# Exploring a minibinder for an Acidianus CBS domain-containing protein

The target is a CBS domain-containing protein from Acidianus.

Target sequence: MNIKQIMTKNLVVIDESSSIRDAASKMREYNVSSVVMRKGDQITAILTERDITRAVAMGKNYNDPALDIATTKILRIESDKPLIEAMDIMASYGVRHLVVTEKGKDIGIISMRDVMGTMSLLEAEEMTY

Starting binder: NRRAALLRALKRMSDRELREFFREAFREFRDFMDSEDEGDDEREYREELRFLRVVYMALMERQ

The two are predicted to dock like this:
């Protein structure tokens, strides 16, 4: 099982100038739990519902820049790598998302949610004796 | 060391025992991930994921 098969391909993009409120509105509009910022074809930041929840708990203003609370520690993995390698990177660096690359181009994101979804499927398959 | 001991224990398990152990390990990890955010305790996340990865790898080697 490789990363390209399980990754999230349809990324929702927001401007780097977007506010926290703008990011939340995009998540709601597109029914997604994360959005990305780009510079050209390169993903430069990832922002999640979890990030917004933490921002609210810290008293951040909804008009503050989304970039202030986004994850800019972006690690990458090639699309043909096995799931185990994605898990290794996530564990080694304490990250919940990796940008997936193919021939130097960012083509998607693999998240810990994607990994867990795959493991749930494998768990179910092994119950069929 | 602890990792080597875990690997030896996993290798001694039957296929059925290893699948059950994986199910338990994955359930515990899922519960950890679903619990209230214990803040951003990166250390606990990394430790829990490393454990799950070792068990998953052992399971995949049987297939």
């Amino acid at each position: 099982m490789n990363i390209k098969q399980i990754m999230t391909k349809n990324l929702v993009v927001i401007d780097e100038s977007s506010s926290i409120r703008d990011a939340a509105s995009k998540m709601r509009e597109y029914n997604v739990s994360s959005v990305v910022m780009r510079k050209g074809d390169q993903i430069t930041a990832i922002l999640t519902e979890r990030d917004i929840t933490r921002a609210v708990a810290m008293g951040k203003n909804y008009n503050d820049p989304a970039l202030d609370i986004a994850t800019t520690k972006i690690l990458r993995i090639e699309s043909d790598k096995p799931l185990i390698e994605a898990m290794d990177i996530m564990a080694s660096y304490g990250v919940r998302h990796l940008v997936v690359t193919e021939k130097g181009k960012d083509i998607g994101i693999i998240s810990m949610r994607d990994v867990m979804g795959t493991m749930s499927l494998l768990e179910a398959e092994e119950m069929t004796y | 060391n602890r990792r080597a001991a875990l690997l030896r224990a996993l290798k001694r398990m039957s296929d059925r025992e290893l699948r059950e152990f994986f199910r338990e390990a994955f359930r515990e990890f899922r519960d950890f991930m679903d619990s209230e955010d214990e803040g951003d305790d990166e250390r606990e996340y990394r430790e829990e994921l490393r454990f799950l990865r070792v068990v998953y790898m052992a399971l995949m080697e049987r297939q």

Nothing here was measured in a laboratory: all structures and binding effects are computational predictions.

## Arg16Met + Phe26Asn

Could Arg16Met + Phe26Asn cost the binder some of its grip? No, the predicted grip stays about the same. The starting design remains the reference, the best design so far, on which each candidate is built and judged.

Both positions lie in binder helix 2, where neither residue 16 holds a steady contact. Phe26 rests against target Met116, Met119, Ser120 and Glu123. Asparagine covers only Met119, but hydrogen-bonds to its backbone and to Glu123, perhaps offsetting some lost packing.

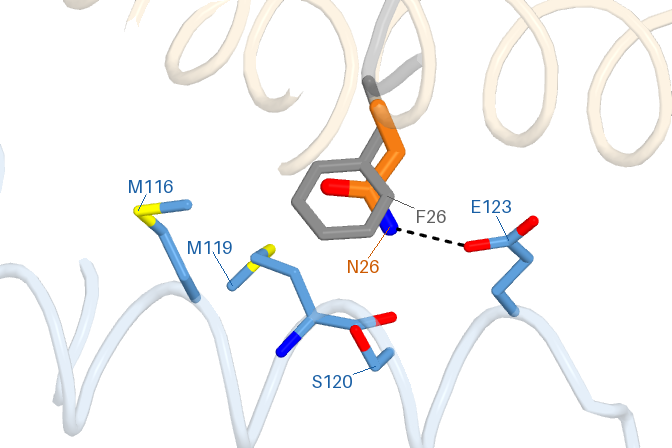
Phe26Asn beside target Met116, Met119, Ser120 and Glu123, with the old side chain gray, the new one orange and target residues blue. Each close-up shows one of several predicted models, with close polar atoms joined by dashes; the text goes by what most predictions agree on, which may be fewer bonds.

## Asp40His + Arg50Val

Does Asp40His + Arg50Val weaken binding? Yes, it is predicted to.

Asp40, in binder helix 3, forms salt bridges with target Arg50 and Arg54. Histidine lacks the negative charge and loses both. The binder's own Arg50 only grazes the target, as does valine, so the lost bridges are the likelier cause.

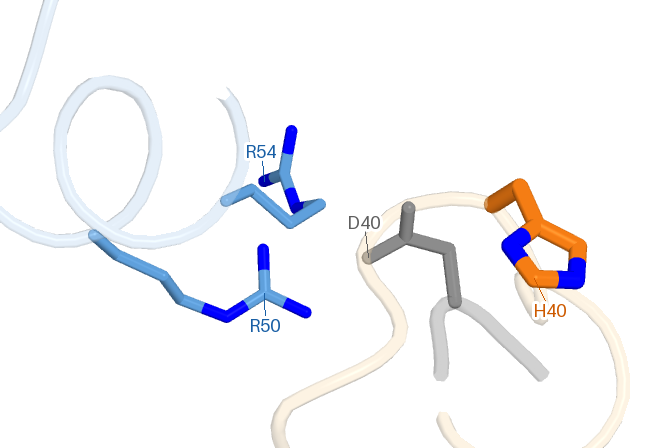
Asp40His with target Arg50 and Arg54.

## Phe22Leu + Tyr45His

If the binder carried Phe22Leu + Tyr45His, would it bind more strongly? No, predicted binding is far worse, and no reliable complex emerges.

In the reference, Phe22 in helix 2 contacts target Met119. Tyr45 in helix 4 lies along the target's Gly94, Val95 and Arg96 loop, hydrogen-bonding to the Val95 backbone. Both replacements shrink a large ring, and either could undermine the fit.

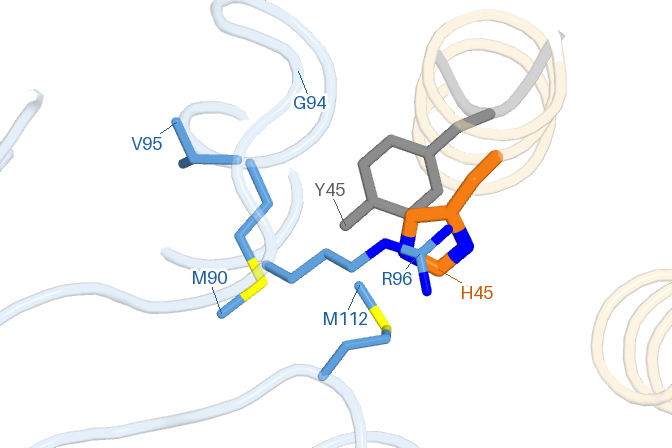
Tyr45His, laid onto the earlier design's pose, with target Met90, Gly94, Val95, Arg96 and Met112.

## Phe22Ile + Leu52Phe

Should we worry about Phe22Ile + Leu52Phe? Yes, binding is predicted to worsen sharply, with no dependable placement on the target.

Binder Phe22 and Leu52 both meet target Met119, and Leu52 also reaches Met87 from helix 4. Isoleucine may leave a gap, or phenylalanine may crowd the methionines. The paired change cannot separate these possibilities.

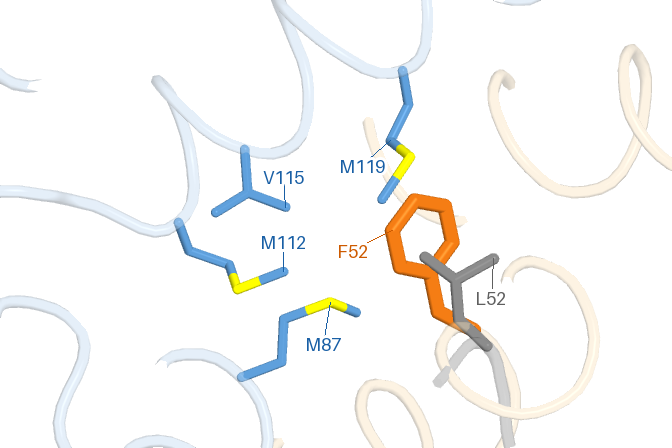
Leu52Phe with target Met87, Met112, Val115 and Met119.

## Arg23Asn + Glu42Ser

Would Arg23Asn + Glu42Ser disrupt binding? No, modelled binding looks undisturbed.

Binder position 23, in helix 2, trades contact with target Glu123 for a hydrogen bond to Glu126. Position 42, in helix 4, lets go of target Gly94. Both original contacts seem dispensable, but without a gain the reference stays.

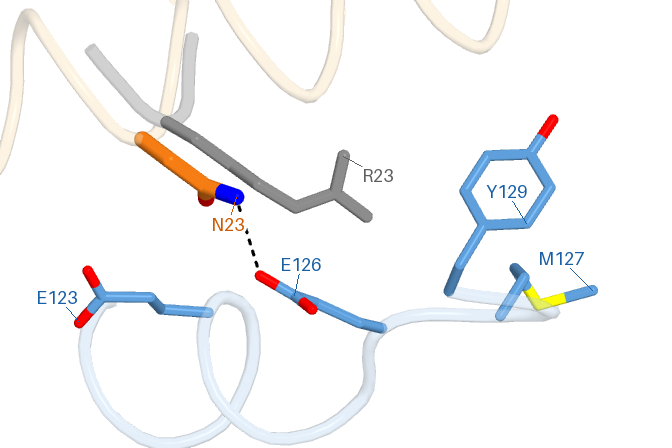
Arg23Asn with target Glu123, Glu126, Met127 and Tyr129.

## Phe29Trp

Does Phe29Trp tend to improve or spoil binding? It spoils predicted binding severely, leaving the binder's position uncertain.

Phe29, in binder helix 2, nestles against target Met112 and Met116. Tryptophan is also aromatic, but its larger double ring probably does not fit.

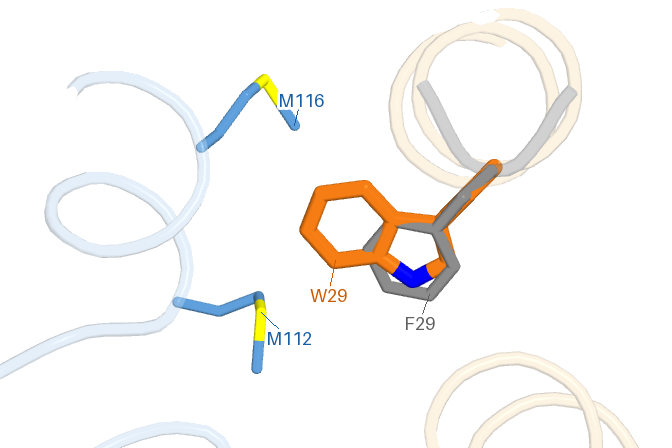
Phe29Trp with target Met112 and Met116.

## Gly39Ser

Could Gly39Ser loosen the binder's grip? No, the predicted grip tightens.

Gly39, in binder helix 3, has no lasting target contact. Serine hydrogen-bonds to target Arg96 through both backbone and side chain, plausibly anchoring this segment. Binder Arg23 also gains a salt bridge to target Glu126. This candidate becomes the reference.

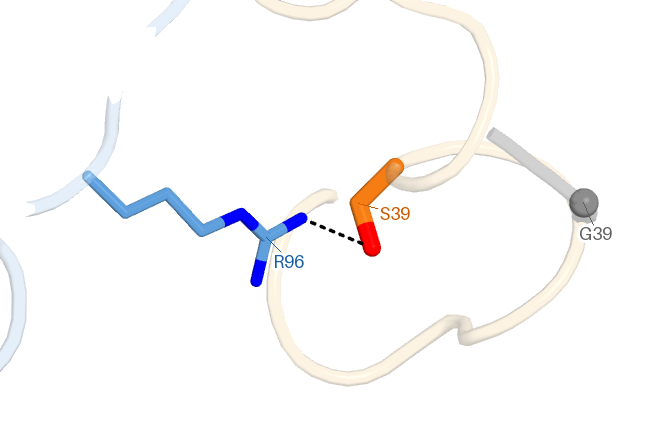
Gly39Ser near target Arg96, with the old binder laid onto the new pose.

## Phe26Arg + Arg50Met

Does Phe26Arg + Arg50Met weaken binding? Yes, the predicted loss is large.

Binder Arg26 still contacts target Met116, Met119 and Ser120, and forms a salt bridge with Glu123. However, binder Arg30 loses its own Glu123 bridge and its Met116 contact, while binder Met50 only brushes target Ala91, where arginine sat closer. A charge beside the methionines may be costly, though neither replacement is isolated.

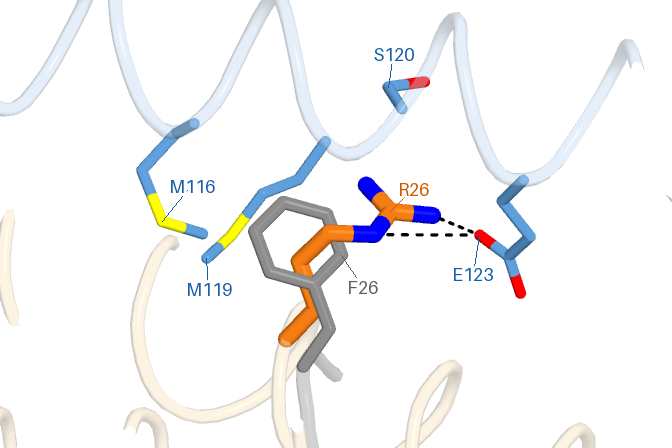
Phe26Arg with target Met116, Met119, Ser120 and Glu123.

## Gln63Asn

If the binder carried Gln63Asn, would it bind more strongly? No, predicted binding stays about the same.

Neither amide at the binder's C-terminus engages the target steadily. The bridge from binder Arg23 to target Glu126 disappears without evident cost.

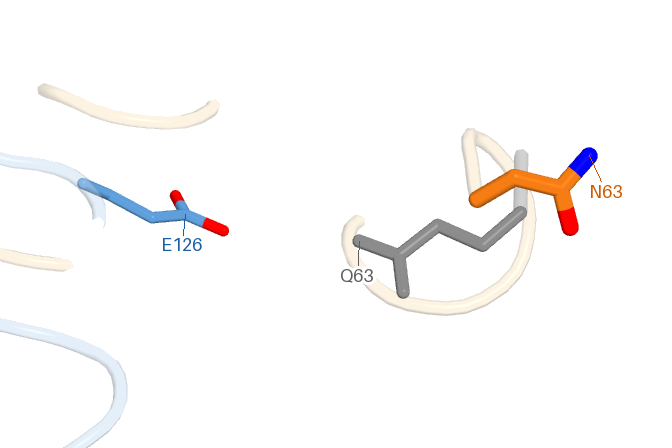
Gln63Asn with target Glu126.

## Arg19Phe + Arg53Ala

Is Arg19Phe + Arg53Ala cause for worry? No, it is predicted to enhance binding.

In binder helix 2, Arg19 contacts target Glu126, whereas phenylalanine settles against Glu123, Met127 and Tyr129. In helix 4, Ala53 keeps contact with target Met87 but gives up arginine's contact with Ile84 and salt bridge to Asp88. The new ring packing may outweigh those losses, although either replacement could drive the gain. Both join Ser39 in the new reference.

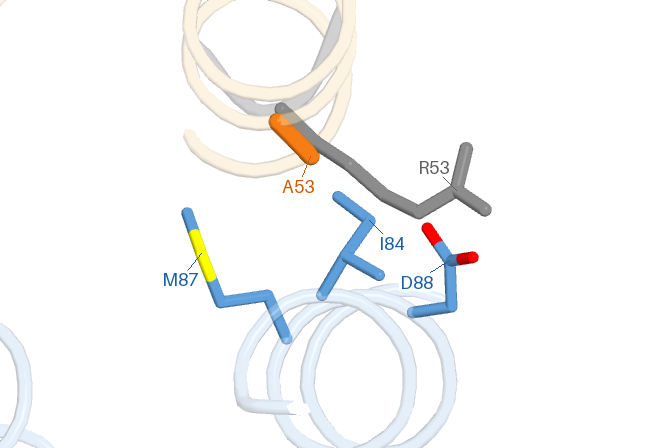
Arg53Ala with target Ile84, Met87 and Asp88.

## Leu59Val

Would Leu59Val disrupt binding? No, it looks undisturbed in the prediction.

Late in binder helix 4, valine touches target Leu122, which leucine does not steadily reach. Binder Arg3 also gains a bridge to target Asp88. These extra contacts bring no clear benefit, so the reference stays.

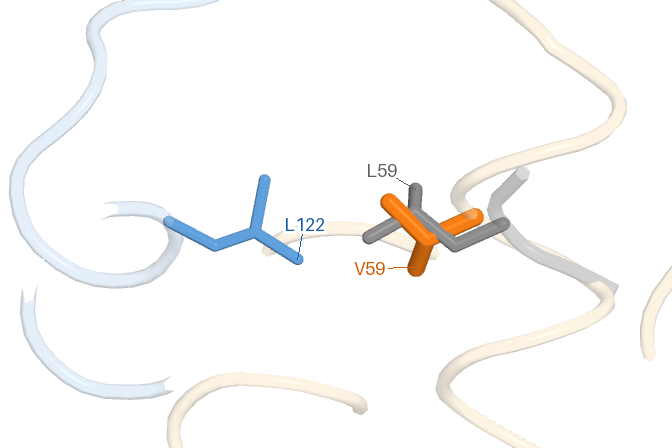
Leu59Val with target Leu122.

## Arg23Lys

Does Arg23Lys tend to improve or spoil binding? It seems to do neither in the prediction.

Lysine preserves the positive charge and the contact with target Glu123. Elsewhere, binder Asp40 loses its bridge to target Arg54, apparently harmlessly.

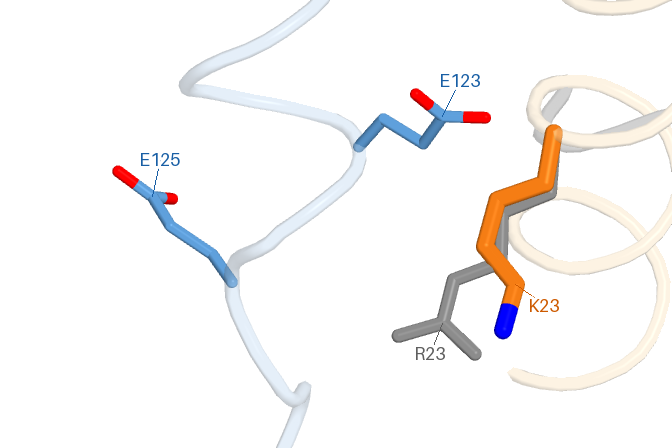
Arg23Lys with target Glu123 and Glu125.

## Phe26Asn

Could Phe26Asn alone cost the binder some grip? Yes, the predicted grip loosens.

Asparagine again hydrogen-bonds to target Glu123 and the Met119 backbone while abandoning Met116 and Ser120. Binder Ser39 also loses its side-chain bond to target Arg96. This replacement was tolerated alongside Arg16Met in the starting design, so the ring's value seems to depend on context.

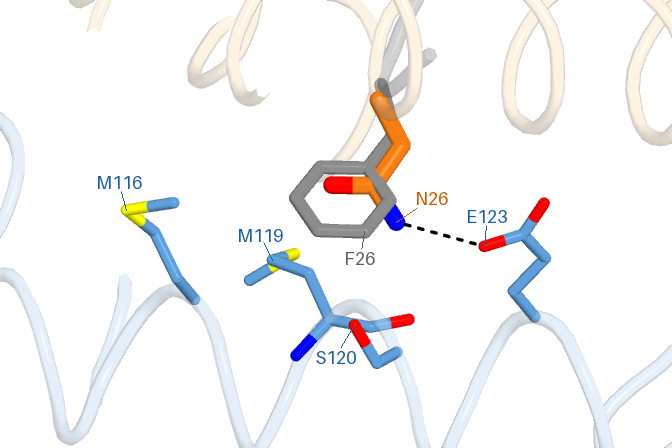
Phe26Asn with target Met116, Met119, Ser120 and Glu123.

## Arg30Tyr + Leu49Phe

Does Arg30Tyr + Leu49Phe weaken binding? Yes, drastically in the prediction, which yields no trustworthy arrangement.

Binder Arg30, in helix 2, lies against target Met116 and bridges to Glu123. Leu49, in helix 4, fits against target Met90, Ala91 and Met112. Losing the charge, crowding the leucine's site, or both could be responsible.

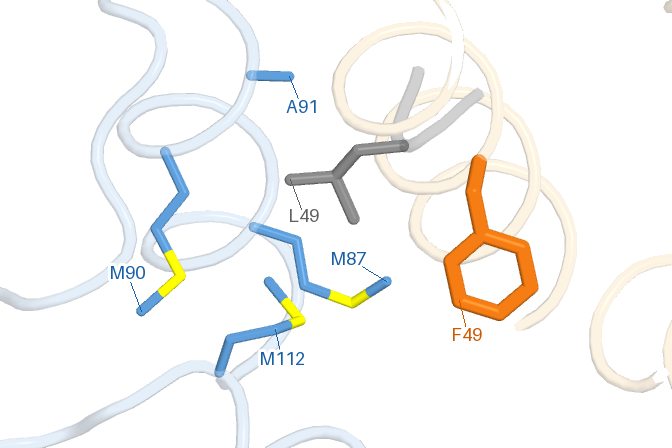
Leu49Phe, laid onto the earlier design's pose, with target Met87, Met90, Ala91 and Met112.

## Tyr45Phe + Met57Gln

If the binder carried Tyr45Phe + Met57Gln, would it bind more strongly? No, predicted binding hardly changes.

Binder Phe45 loses the hydrogen bond to target Val95 but still covers Gly94, Val95, Arg96 and Met112, suggesting that the ring matters more than the hydroxyl. Further along helix 4, glutamine keeps methionine's contact with target Ile84.

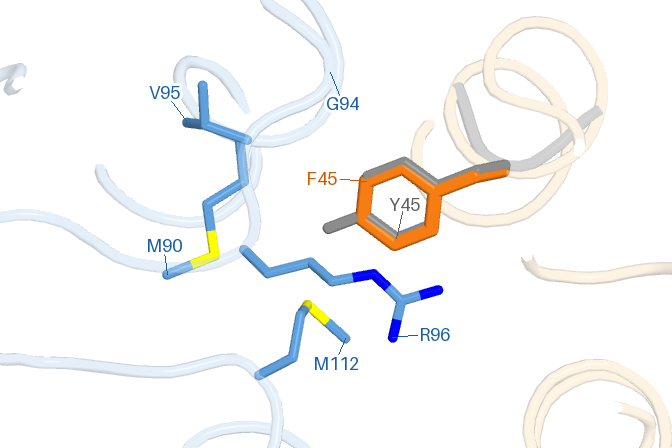
Tyr45Phe with target Met90, Gly94, Val95, Arg96 and Met112.

## Tyr45Phe + Glu48Gly

Should Tyr45Phe + Glu48Gly worry us? No, it seems to leave predicted binding alone.

Binder Phe45 again preserves the ring's packing without the hydrogen bond. Position 48 has no steady target contact before or after. Glycine often destabilizes helices, but no net penalty appears here.

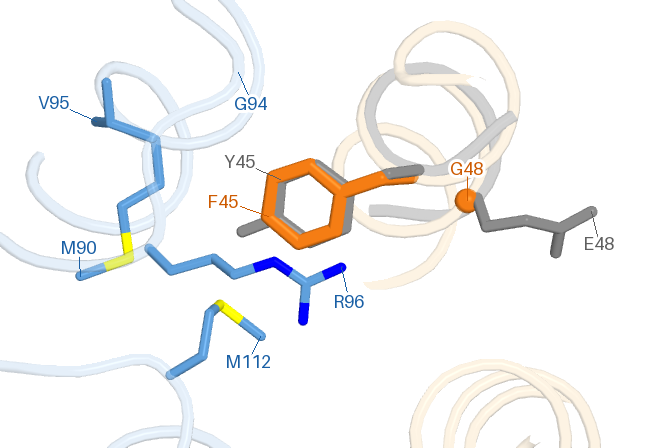
Tyr45Phe + Glu48Gly with target Met90, Gly94, Val95, Arg96 and Met112.

## Met33Lys + Tyr56Leu

Would Met33Lys + Tyr56Leu disrupt binding? Yes, predicted binding suffers greatly, and no convincing complex forms.

Binder Met33, in helix 2, touches target Met116. Tyr56, in helix 4, spans target Leu83, Ile84, Met87, Met119 and Leu122. Lysine brings charge to an oily surface, and leucine probably cannot cover tyrosine's broad patch. Either could explain the result.

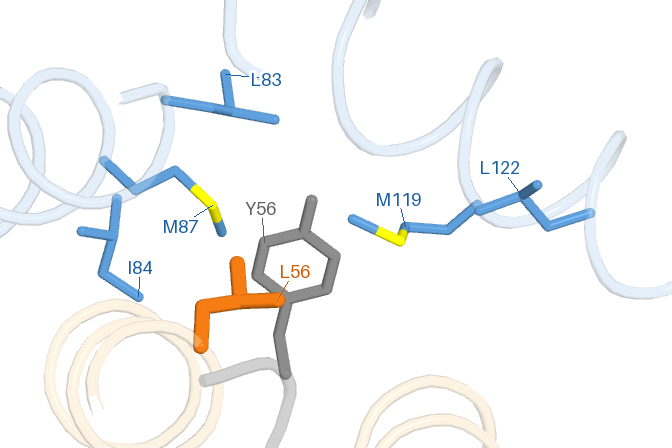
Tyr56Leu with target Leu83, Ile84, Met87, Met119 and Leu122.

## Met57Gln

Does Met57Gln alone tend to improve or spoil binding? Neither, according to the prediction.

Binder Gln57 rests against target Ile84 as methionine does. This contact apparently accepts a polar side chain of similar length, and the reference stays.

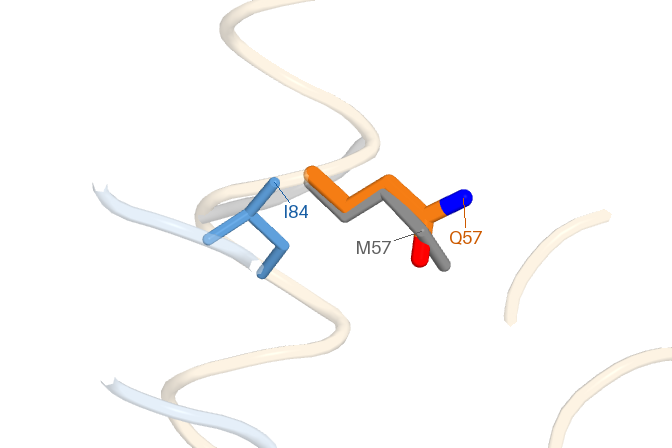
Met57Gln with target Ile84.

## What this target wants

The best design carries Arg19Phe + Gly39Ser + Arg53Ala. It has a confidently modelled interface and is predicted to bind far better than the start.

Final binder: NRRAALLRALKRMSDRELFEFFREAFREFRDFMDSEDESDDEREYREELRFLAVVYMALMERQ

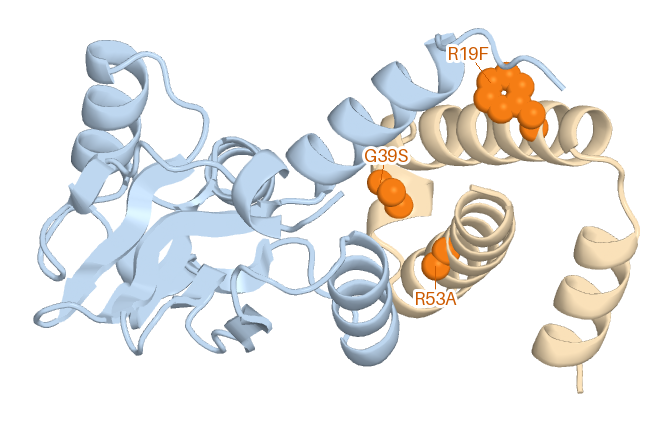
The final complex, with the target pale blue, the binder pale orange and side chains that differ from the start as orange spheres.

The predictions favor closely fitted hydrophobic side chains over the target's Met87, Met90, Met112, Met116 and Met119. Binder Phe22, Phe26, Phe29, Met33, Leu49, Leu52 and Tyr56 supply that cover, though most were changed only in pairs. Position 45 accepts tyrosine or phenylalanine against the target's loop.

Around this core, they favor binder Ser39 bonding to target Arg96, acidic Asp40 facing target Arg50 and Arg54, and basic Arg30 near target Glu123. Binder Phe19, reaching target Met127 and Tyr129, is favored together with a small Ala53. Binder positions 23, 42, 48, 57, 59 and 63 tolerate the replacements tried.

The predictions argue against tryptophan at binder position 29 and polar residues at 26. Less certainly, they discourage shrinking the rings at 22, 45 and 56, enlarging the leucines at 49 and 52, or placing a charge at 33. An added hydrogen bond or salt bridge does not by itself signal better predicted binding.